The target is a MarR family transcriptional regulator from Micrococcaceae, and the binder is a nanobody.

Target sequence: MSEIPHDDTAVQHPSGLPLAHWLTLTEGLIAARVAESLEEHGLTRAQWQLLNTLTVAPQSRAELEAGFEEEQRGAVSGQIEELVESHWVTVEGDLYTLTATGRTAGARVGEAVEALRAEATADVPRDQIDDAVRVLRRIARNLGHPDA

Starting nanobody: EVQLVESGGGLVQPGGSLRLSCAASGFTFSHTFDAWFRQAPGKEREGVSGIGSGSGRTYYADSVKGRFTISSDNAKNTVYLQMNSLRPEDTAVYYCARVNLRLLWNAGFNPFAYWGKGTLVTVSS

Computed backbone of the complex, before any changes:
Amino acid sequence: MSEIPHDDTAVQHPSGLPLAHWLTLTEGLIAARVAESLEEHGLTRAQWQLLNTLTVAPQSRAELEAGFEEEQRGAVSGQIEELVESHWVTVEGDLYTLTATGRTAGARVGEAVEALRAEATADVPRDQIDDAVRVLRRIARNLGHPDA
Amino acid sequence: EVQLVESGGGLVQPGGSLRLSCAASGFTFSHTFDAWFRQAPGKEREGVSGIGSGSGRTYYADSVKGRFTISSDNAKNTVYLQMNSLRPEDTAVYYCARVNLRLLWNAGFNPFAYWGKGTLVTVSS
């Protein structure tokens, strides 16, 4: 039943995997590489989220926890206390704040993460990346995401 | 599409008041932080005020404390900056900006991703 008809053209069908496969694979590869880069700087993904939040403004523990899923909030205190112990973050009253050391070190980690993003899209023309993003935003909108 | 649109700028005398609005559209209400920045001619852009959508906690630059008040109306997806006792040094283009605090592990270390086009405030006699 799998015979390709012999005619004057050979049908060449690469085994196409669905879009969802490539999305899952690509997202997983990017996430793993980001996590690896963070680990090289002694950071968890949660700590990176906390640091980025604190670049915006000083925040209470409750405000920091609100950036996480409810199931993960119990671990936030340990994550932030490690940042305090490392002198990247300080606490004054009930507010956590980046130290000068934390801002400098965080900026260096940010450079490493951006270098990874540049590596991931190496040799891909910018207009193709822009098109891919546009397509993904449209798909997200079709599926009910209003920010697309 | 997501948009932030500022309004309420204009010419006002020293000691006067203005109320800036930042209307957000195309965003879901999520865990966000909204901020006002300003840029005077020949100067770097500086933070003026900010508000967290969940906590309602407000932040002010020392130069505007006691004179400016930030607030939000979630039903209208709008953030306001009430500016009282205006001084000539408050003259600047005012921008609103937003960040989604739940997705910052995917961001670079400079998280304000959404910006308005700005509204001009001129304080002069």
């Amino acid at each position: 039943m799998s015979e390709i008809p012999h005619d004057d053209t050979a049908v060449q069908h690469p085994s196409g995997l669905p879009l969802a496969h490539w999305l899952t694979l690509t997202e997983g590869l990017i996430a793993a590489r980001v996590a690896e880069s963070l680990e090289e700087h002694g950071l968890t993904r949660a700590q990176w989220q906390l640091l980025n939040t604190l670049t915006v403004a000083p925040q209470s523990r409750a405000e920091l926890e609100a950036g996480f899923e409810e199931e993960q909030r119990g671990a936030v205190s340990g994550q932030i206390e490690e940042l305090v112990e490392s002198h990247w973050v300080t606490v004054e009253g009930d507010l956590y704040t980046l130290t000068a050391t934390g801002r400098t070190a965080g900026a260096r980690v940010g450079e490493a993460v951006e270098a990874l993003r540049a590596e991931a899209t190496a040799d891909v023309p910018r207009d193709q990346i822009d098109d891919a993003v546009r397509v993904l935003r449209r798909i997200a909108r079709n599926l009910g995401h209003p920010d697309a | 599409e997501v948009q932030l649109v500022e309004s309420g700028g204009g010419l006002v005398q020293p000691g006067g008041s203005l109320r800036l609005s930042c209307a957000a559209s195309g965003f879901t209400f999520s865990h966000t932080f909204d901020a006002w920045f300003r840029q005077a001619p020949g100067k770097e852009r500086e933070g003026v005020s900010g508000i967290g959508s969940g906590s309602g906690r407000t932040y002010y630059a020392d130069s505007v404390k006691g004179r400016f008040t930030i607030s939000s109306d979630n039903a209208k997806n709008t953030v306001y900056l009430q500016m009282n006792s205006l001084r000539p040094e408050d003259t600047a283009v005012y921008y609103c900006a937003r960040v989604n605090l739940r997705l910052l592990w995917n961001a670079g270390f400079n998280p304000f991703a959404y910006w308005g086009k700005g509204t001009l405030v001129t304080v002069s006699s």

Both chains are numbered sequentially as shown, not by an antibody scheme. The structures and the effects of every substitution were computed from modelled interfaces; none was measured in an experiment.

The first mutant, Leu101→Phe/Leu104→Lys/Ala107→Lys, changed three positions in CDR3. In the starting design the backbones of Leu101 and Leu104 hydrogen-bonded to the target's Gln49, and Leu104 also bonded to Asn52 through its backbone and packed against Asn52 and Thr53. Ala107 lay lightly against Trp48, Asn52 and Arg117. The combination is predicted to be severely harmful, so the starting design was kept. The model could not place the mutant with confidence, which leaves no new contacts to read. One possible contributor is the positive charge of Lys107 arriving near the target's Arg117.

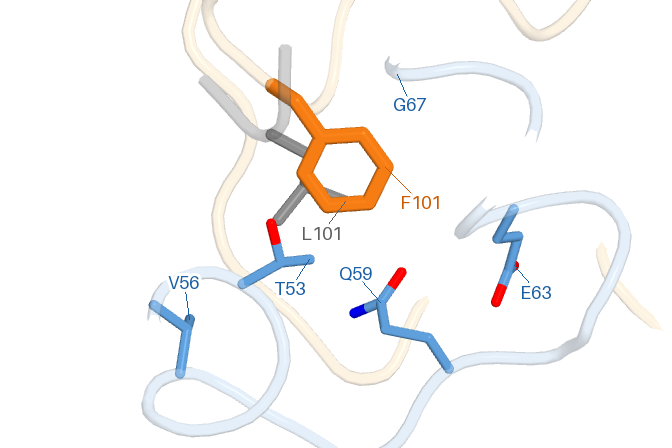
Close-up of Leu101→Phe, with the old side chain in gray, the new one in orange and the target's Thr53, Val56, Gln59, Glu63 and Gly67 in blue. Here and below, any dashes link polar atoms that lie close in one sampled model; the discussion ignores those that don't recur across predictions.

The next mutant was Gly108→Pro, also in CDR3, where the glycine made only slight contact with the target's Asn52 and Glu114. It came out plainly ahead in the prediction and became the best design so far. Pro108 touches the same two residues just as lightly, so the contacts do not explain the gain. Proline is more rigid than glycine, and a steadier loop may be the reason.

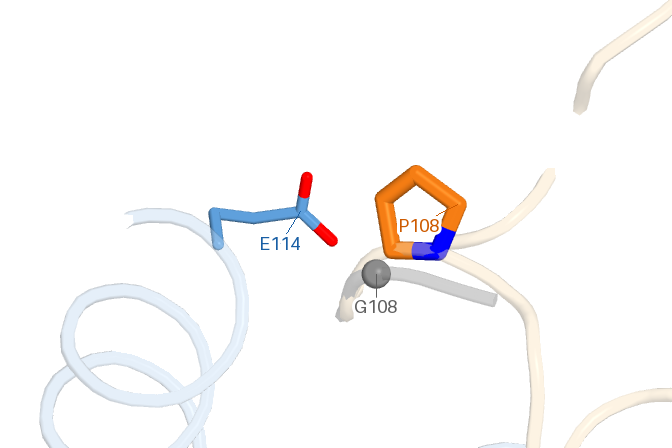
Close-up of Gly108→Pro, with the target's Glu114.

Asn106→Tyr was tried on that Pro108 design. Asn106 hydrogen-bonded to the target's Arg117 through both its backbone and its side chain. The substitution is predicted to be harmless but no improvement, and Asn106 stayed. Tyr106 gave up both bonds for light contact with Val34, Val113 and Arg117, while the neighboring Ala107 gained a backbone hydrogen bond to Trp48. Those changes may roughly cancel.

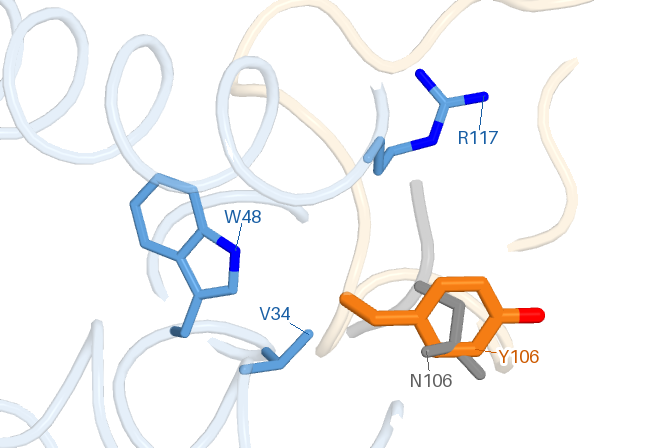
Close-up of Asn106→Tyr, with the target's Val34, Trp48 and Arg117.

His31→Asn/Thr32→Tyr/Asn110→Gly spanned two loops. His31, in CDR1, packed on the target's Ala66; Thr32 beside it had no lasting contact; Asn110, in CDR3, sat loosely near Asn52 and Thr55. The mutant is a far poorer predicted binder and was dropped. With no reliable placement to inspect, the contacts cannot say which substitution did the damage, though the much bulkier Tyr32 is one candidate.

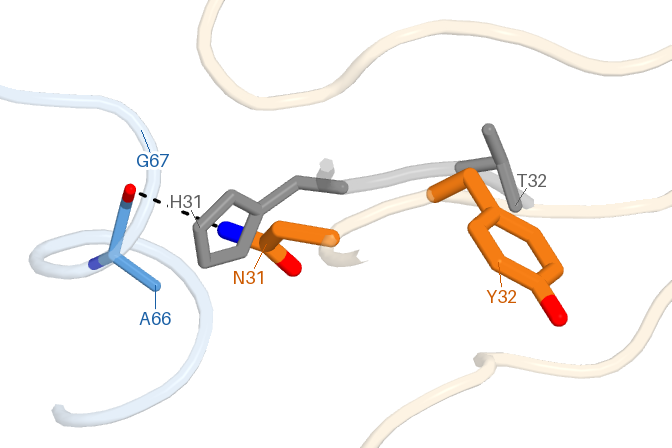
Close-up of His31→Asn and Thr32→Tyr, with the target's Ala66 and Gly67.

Pro108→His returned to the position of the earlier proline, which rested lightly near Asn52 and Glu114. The mutant came out behind in the prediction, and Pro108 was retained. This happened even though His108 formed a hydrogen bond with the target's Glu114 and Val2 regained packing on Asp147. The new polar contact apparently did not make up for losing the proline.

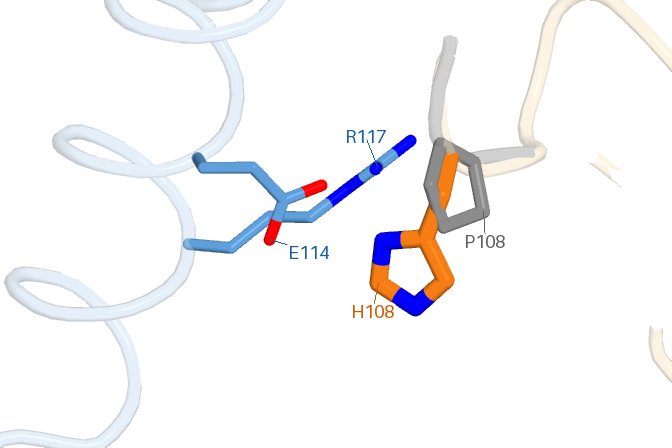
Close-up of Pro108→His, with the target's Glu114 and Arg117.

Leu101→Ile/Leu103→Ile/Trp105→Phe reshaped hydrophobic side chains in CDR3. Leu101 packed on the target's Val56 and held Gln49 through its backbone, Leu103 merely brushed Gln49, and Trp105 packed among Ala31, Val34, Arg45 and Gln49, with a backbone hydrogen bond to Gln49. The combination is predicted to be badly harmful and was not carried forward. Its position on the target was too uncertain to interpret. Phenylalanine is smaller than tryptophan and may fill that site less completely, but the three effects cannot be separated.

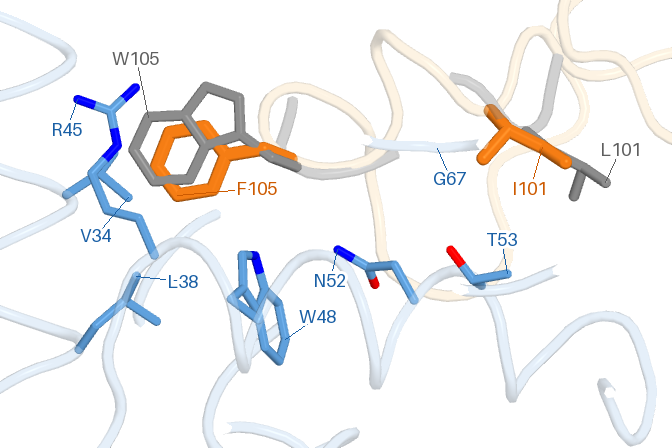
Close-up of Trp105→Phe and Leu101→Ile, with the target's Val34, Leu38, Arg45, Trp48, Asn52, Thr53 and Gly67.

Leu104→His/Ala107→Tyr/Phe109→Tyr put more polar groups into the same loop. Leu104 had its backbone bonds to Gln49 and Asn52 and its packing on Asn52 and Thr53; Ala107 sat near Asn52 and Arg117; Phe109 was buried among Trp48, Leu51, Asn52, Thr55, Arg103, Gly106 and Ala107 of the target. This was a poorer predicted binder, and the best design so far was unchanged. None of the three new side chains kept a lasting contact, and Leu101 lost its hold on Gln49 and Val56. The added polarity may suit this largely hydrophobic site badly.

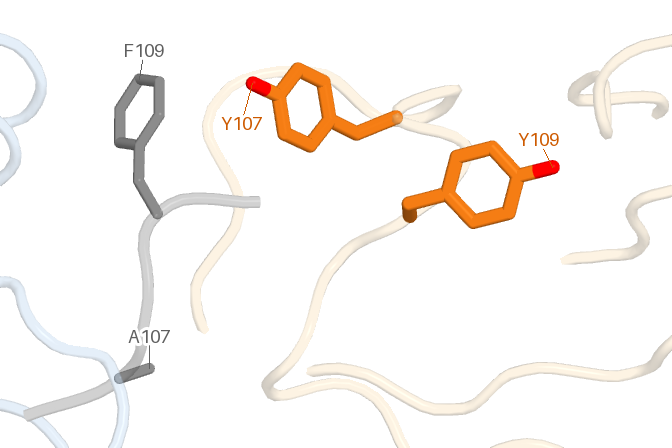
Close-up of Phe109→Tyr and Ala107→Tyr, with the old binder laid onto the new pose and no target residue close enough to be drawn.

Ser55→Ala/Arg102→Glu/Leu104→Pro combined CDR2 and CDR3. Ser55 hydrogen-bonded to the target's Glu63. Arg102 formed a salt bridge with Glu69 and a side-chain hydrogen bond to the backbone of Ala66, despite the like charge of Arg73 nearby. Leu104 made the contacts already described. The mutant fell far behind in the prediction and was set aside, again without a trustworthy pose. Glu102 would replace attraction to Glu69 with repulsion, a plausible part of the loss but not an isolated one.

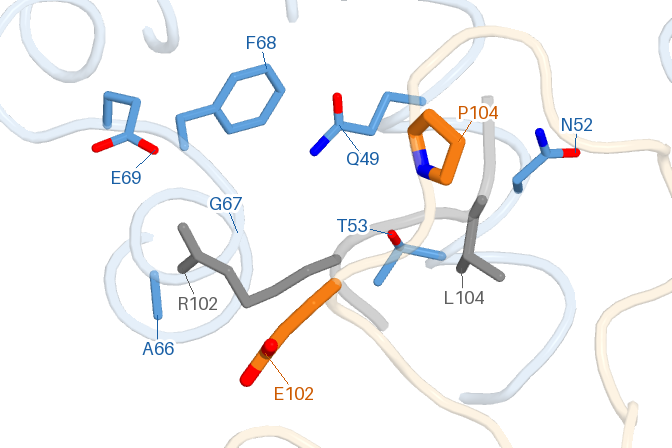
Close-up of Arg102→Glu and Leu104→Pro, with the target's Gln49, Asn52, Thr53, Ala66, Gly67, Phe68 and Glu69.

Trp105→Phe/Phe109→His/Phe112→Leu altered three CDR3 aromatics: Trp105 and Phe109 in the surroundings given above, and Phe112 packed on the target's Val56. The outcome is predicted to be strongly harmful, so all three aromatics stayed. No dependable contacts could be assigned to the replacements. Loss of aromatic bulk, together with a more polar ring at 109, may be to blame, with the shares unknown.

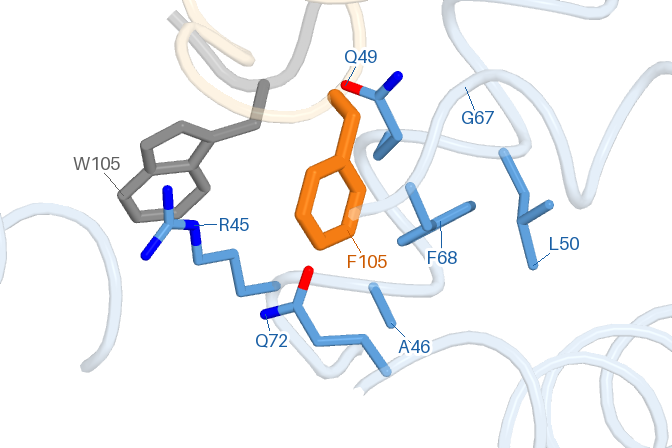
Close-up of Trp105→Phe, with the variant laid onto the earlier design's pose and the target's Arg45, Ala46, Gln49, Leu50, Gly67, Phe68 and Gln72.

His31→Asn was then made alone, again replacing the CDR1 side chain that packed on Ala66. It is predicted to be neutral, and His31 was kept. Asn31 only skims Ala66 and Gly67, and Leu101 no longer packs on Val56. The smaller side chain seems to be tolerated because this edge of the interface asks little of it.

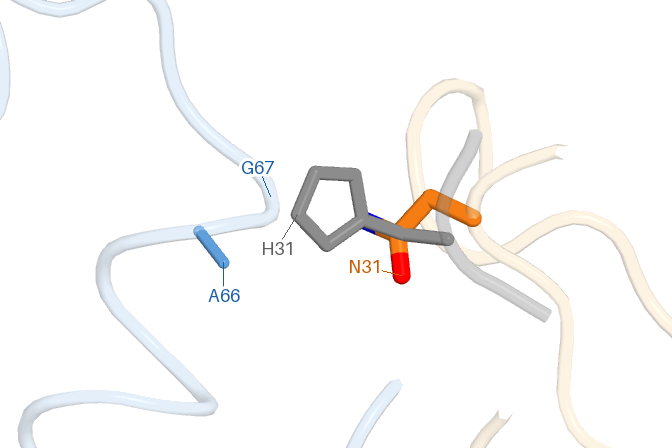
Close-up of His31→Asn, with the target's Ala66 and Gly67.

Arg57→Ile changed one CDR2 residue, which formed a salt bridge with the target's Glu63 and packed on Glu63 and Leu95. This single substitution is predicted to be profoundly harmful, and Arg57 remained. The mutant had no well-defined pose. Isoleucine is uncharged and cannot answer Glu63, which is the likeliest reason.

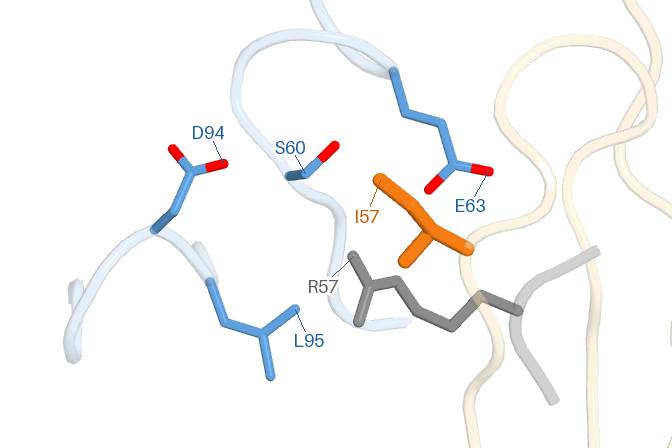
Close-up of Arg57→Ile, with the target's Ser60, Glu63, Asp94 and Leu95.

Phe29→Tyr/Pro108→Asp/Phe109→His touched CDR1 and CDR3. Phe29 packed on the target's Asp147, Pro108 lay near Asn52 and Glu114, and Phe109 filled its hydrophobic pocket. The mutant is a much poorer predicted binder and was rejected, its binding position left unresolved. Asp108 would bring a negative charge toward Glu114, which may have hurt, but His109 was changed at the same time.

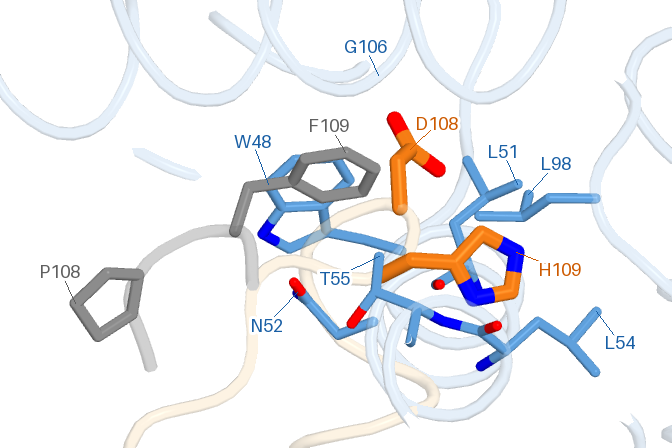
Close-up of Phe109→His and Pro108→Asp, with the variant laid onto the earlier design's pose and the target's Trp48, Leu51, Asn52, Leu54, Thr55, Leu98 and Gly106.

Leu104→Ser isolated a position changed before only in company. Leu104 bonded to Gln49 and Asn52 through its backbone and packed on Asn52 and Thr53. The substitution made essentially no difference in the prediction, and Leu104 stayed. Ser104 barely reaches Gln49 and Asn52, but Leu103 picked up a backbone hydrogen bond to Gln49 and packing on Asn52, which may compensate.

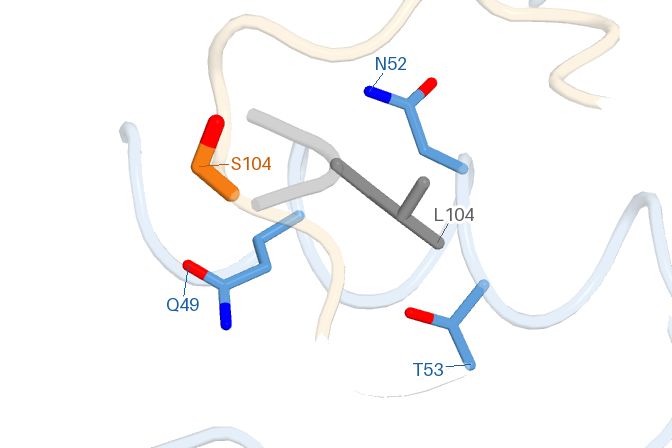
Close-up of Leu104→Ser, with the target's Gln49, Asn52 and Thr53.

Phe29→Asp/Leu101→Phe/Arg102→Leu replaced Phe29 on Asp147, Leu101 at Gln49 and Val56, and Arg102 at Ala66 and Glu69. It came out behind in the prediction and was not adopted. Phe101 kept the backbone bond to Gln49 and packed on Thr53, Val56 and Gln59, but Asp29 lost its contact and Leu102 only grazed Gly67. Losing the charge pairing with Glu69 probably mattered, though the trio hides each contribution.

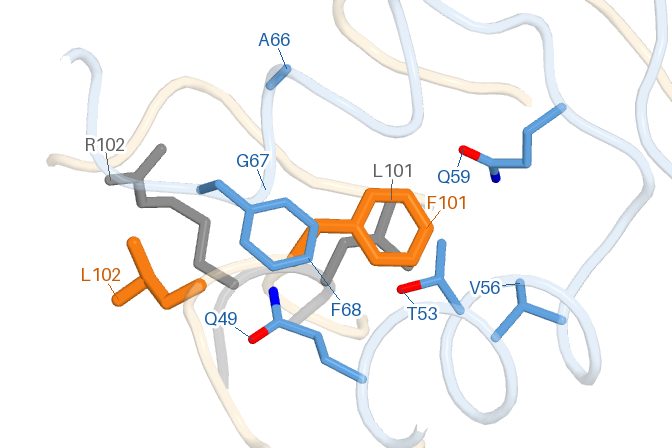
Close-up of Leu101→Phe and Arg102→Leu, with the target's Gln49, Thr53, Val56, Gln59, Ala66, Gly67 and Phe68.

Gly52→Ile was made in CDR2, where glycine had no lasting contact with the target. It is predicted to be clearly helpful, and Ile52 joined Pro108 in the best design so far. Ile52 packs on the target's Gln59 and Glu63, while Phe27 gained packing on Pro146 and Arg141. The larger side chain probably helps by covering surface that glycine left bare.

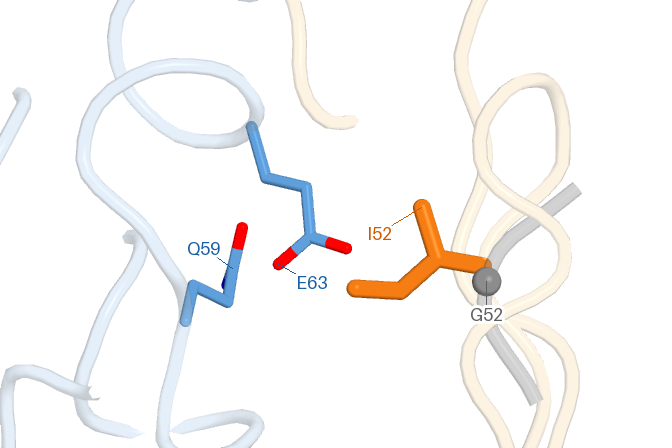
Close-up of Gly52→Ile, with the target's Gln59 and Glu63.

Asn110→Gly was tested alone on this improved design, where Asn110 loosely touched Asn52, Thr55 and Arg103. It is predicted to be harmless, without a gain, so Asn110 was kept. Gly110 still brushes Asn52 and Thr55; Phe109 gained packing on Asn52, while Phe27 and Phe29 lost contacts with Arg141 and Asp147. The lost side chain had probably contributed little.

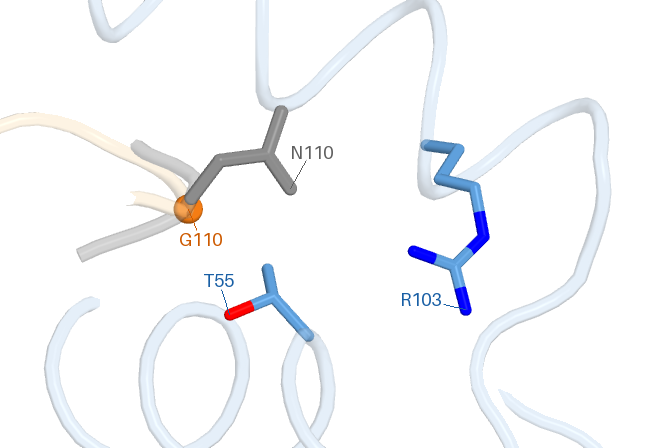
Close-up of Asn110→Gly, with the target's Thr55 and Arg103.

Tyr59→Ile concerned a CDR2 residue that packed on the target's Ala57 and Pro58 and used its side chain to hydrogen-bond to the backbone of Pro58. The mutant is a poorer predicted binder, and Tyr59 stayed. Ile59 scarcely meets Ala57. Arg57 gained a bond to the backbone of Pro58 but lost its salt bridge with Asp94. Isoleucine lacks both the aromatic ring and the polar group of tyrosine, which fits the loss.

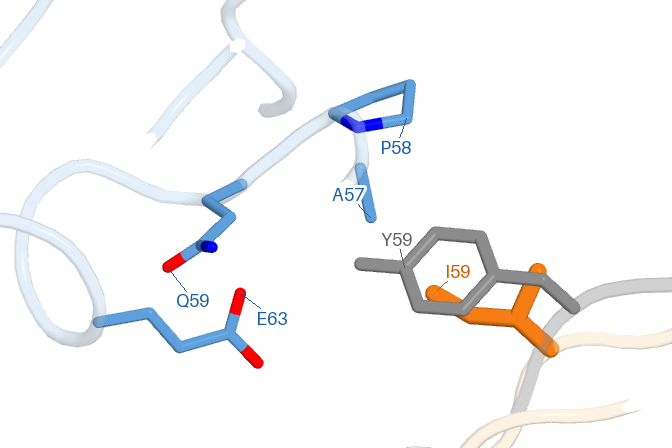
Close-up of Tyr59→Ile, with the target's Ala57, Pro58, Gln59 and Glu63.

Asn106→Tyr/Asn110→Gly/Pro111→Val again changed CDR3. Asn106 held Arg117 through its backbone, Asn110 made its loose contacts, and Pro111 packed on Val56. Together they came out plainly ahead in the prediction, and all three were carried forward. Tyr106 kept the backbone bond to Arg117 and added a hydrogen bond to Glu27, which may help. Val111 lost steady contact, and Phe27 and Phe29 gave up theirs. Since the first two substitutions had each been neutral alone, Tyr106 on an earlier background, and Val111 was never isolated, the credit must be shared.

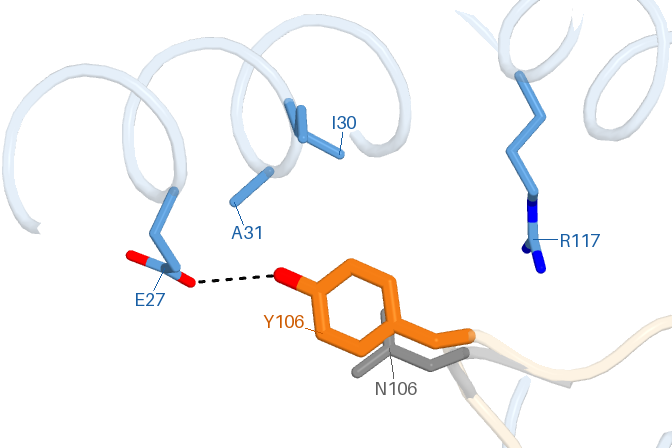
Close-up of Asn106→Tyr, with the target's Glu27, Ile30, Ala31 and Arg117.

This last mutant is the best design overall, predicted to be far better than the start. It carries Gly52→Ile, Asn106→Tyr, Gly108→Pro, Asn110→Gly and Pro111→Val.

Final nanobody: EVQLVESGGGLVQPGGSLRLSCAASGFTFSHTFDAWFRQAPGKEREGVSGIISGSGRTYYADSVKGRFTISSDNAKNTVYLQMNSLRPEDTAVYYCARVNLRLLWYAPFGVFAYWGKGTLVTVSS

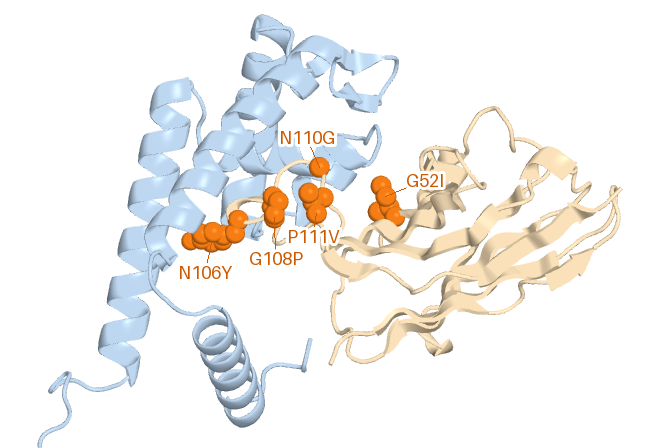
The whole final complex, with the target in pale blue, the binder in pale orange and the side chains that differ from the start as orange spheres.

For this target, the predictions most clearly favor a CDR2 with Arg57 facing the acidic Glu63, Tyr59 on Ala57 and Pro58, and a hydrophobic side chain such as Ile52 over Gln59 and Glu63. Replacing Arg57 or Tyr59 with isoleucine was costly even alone. In CDR3 they favor a large aromatic at 105 beside Ala31, Val34 and Leu38, phenylalanine at 109 in the pocket around Trp48 and Leu51, and a positive charge at 102 facing Glu69. Every change at those three positions lost ground, but always in company, so their individual weight is uncertain. Proline is favored at 108 over glycine or histidine. Positions 31 and 104 look more forgiving, since Asn31 and Ser104 were each neutral alone. Tyr106 and Gly110 are acceptable too, and they belong to the best combination with Val111. What the predictions advise against is removing the positive charge opposite Glu63. They also give reason for caution, with less certainty, about placing negative charge near Glu69 or Glu114, or polar or smaller side chains in the aromatic sites of CDR3.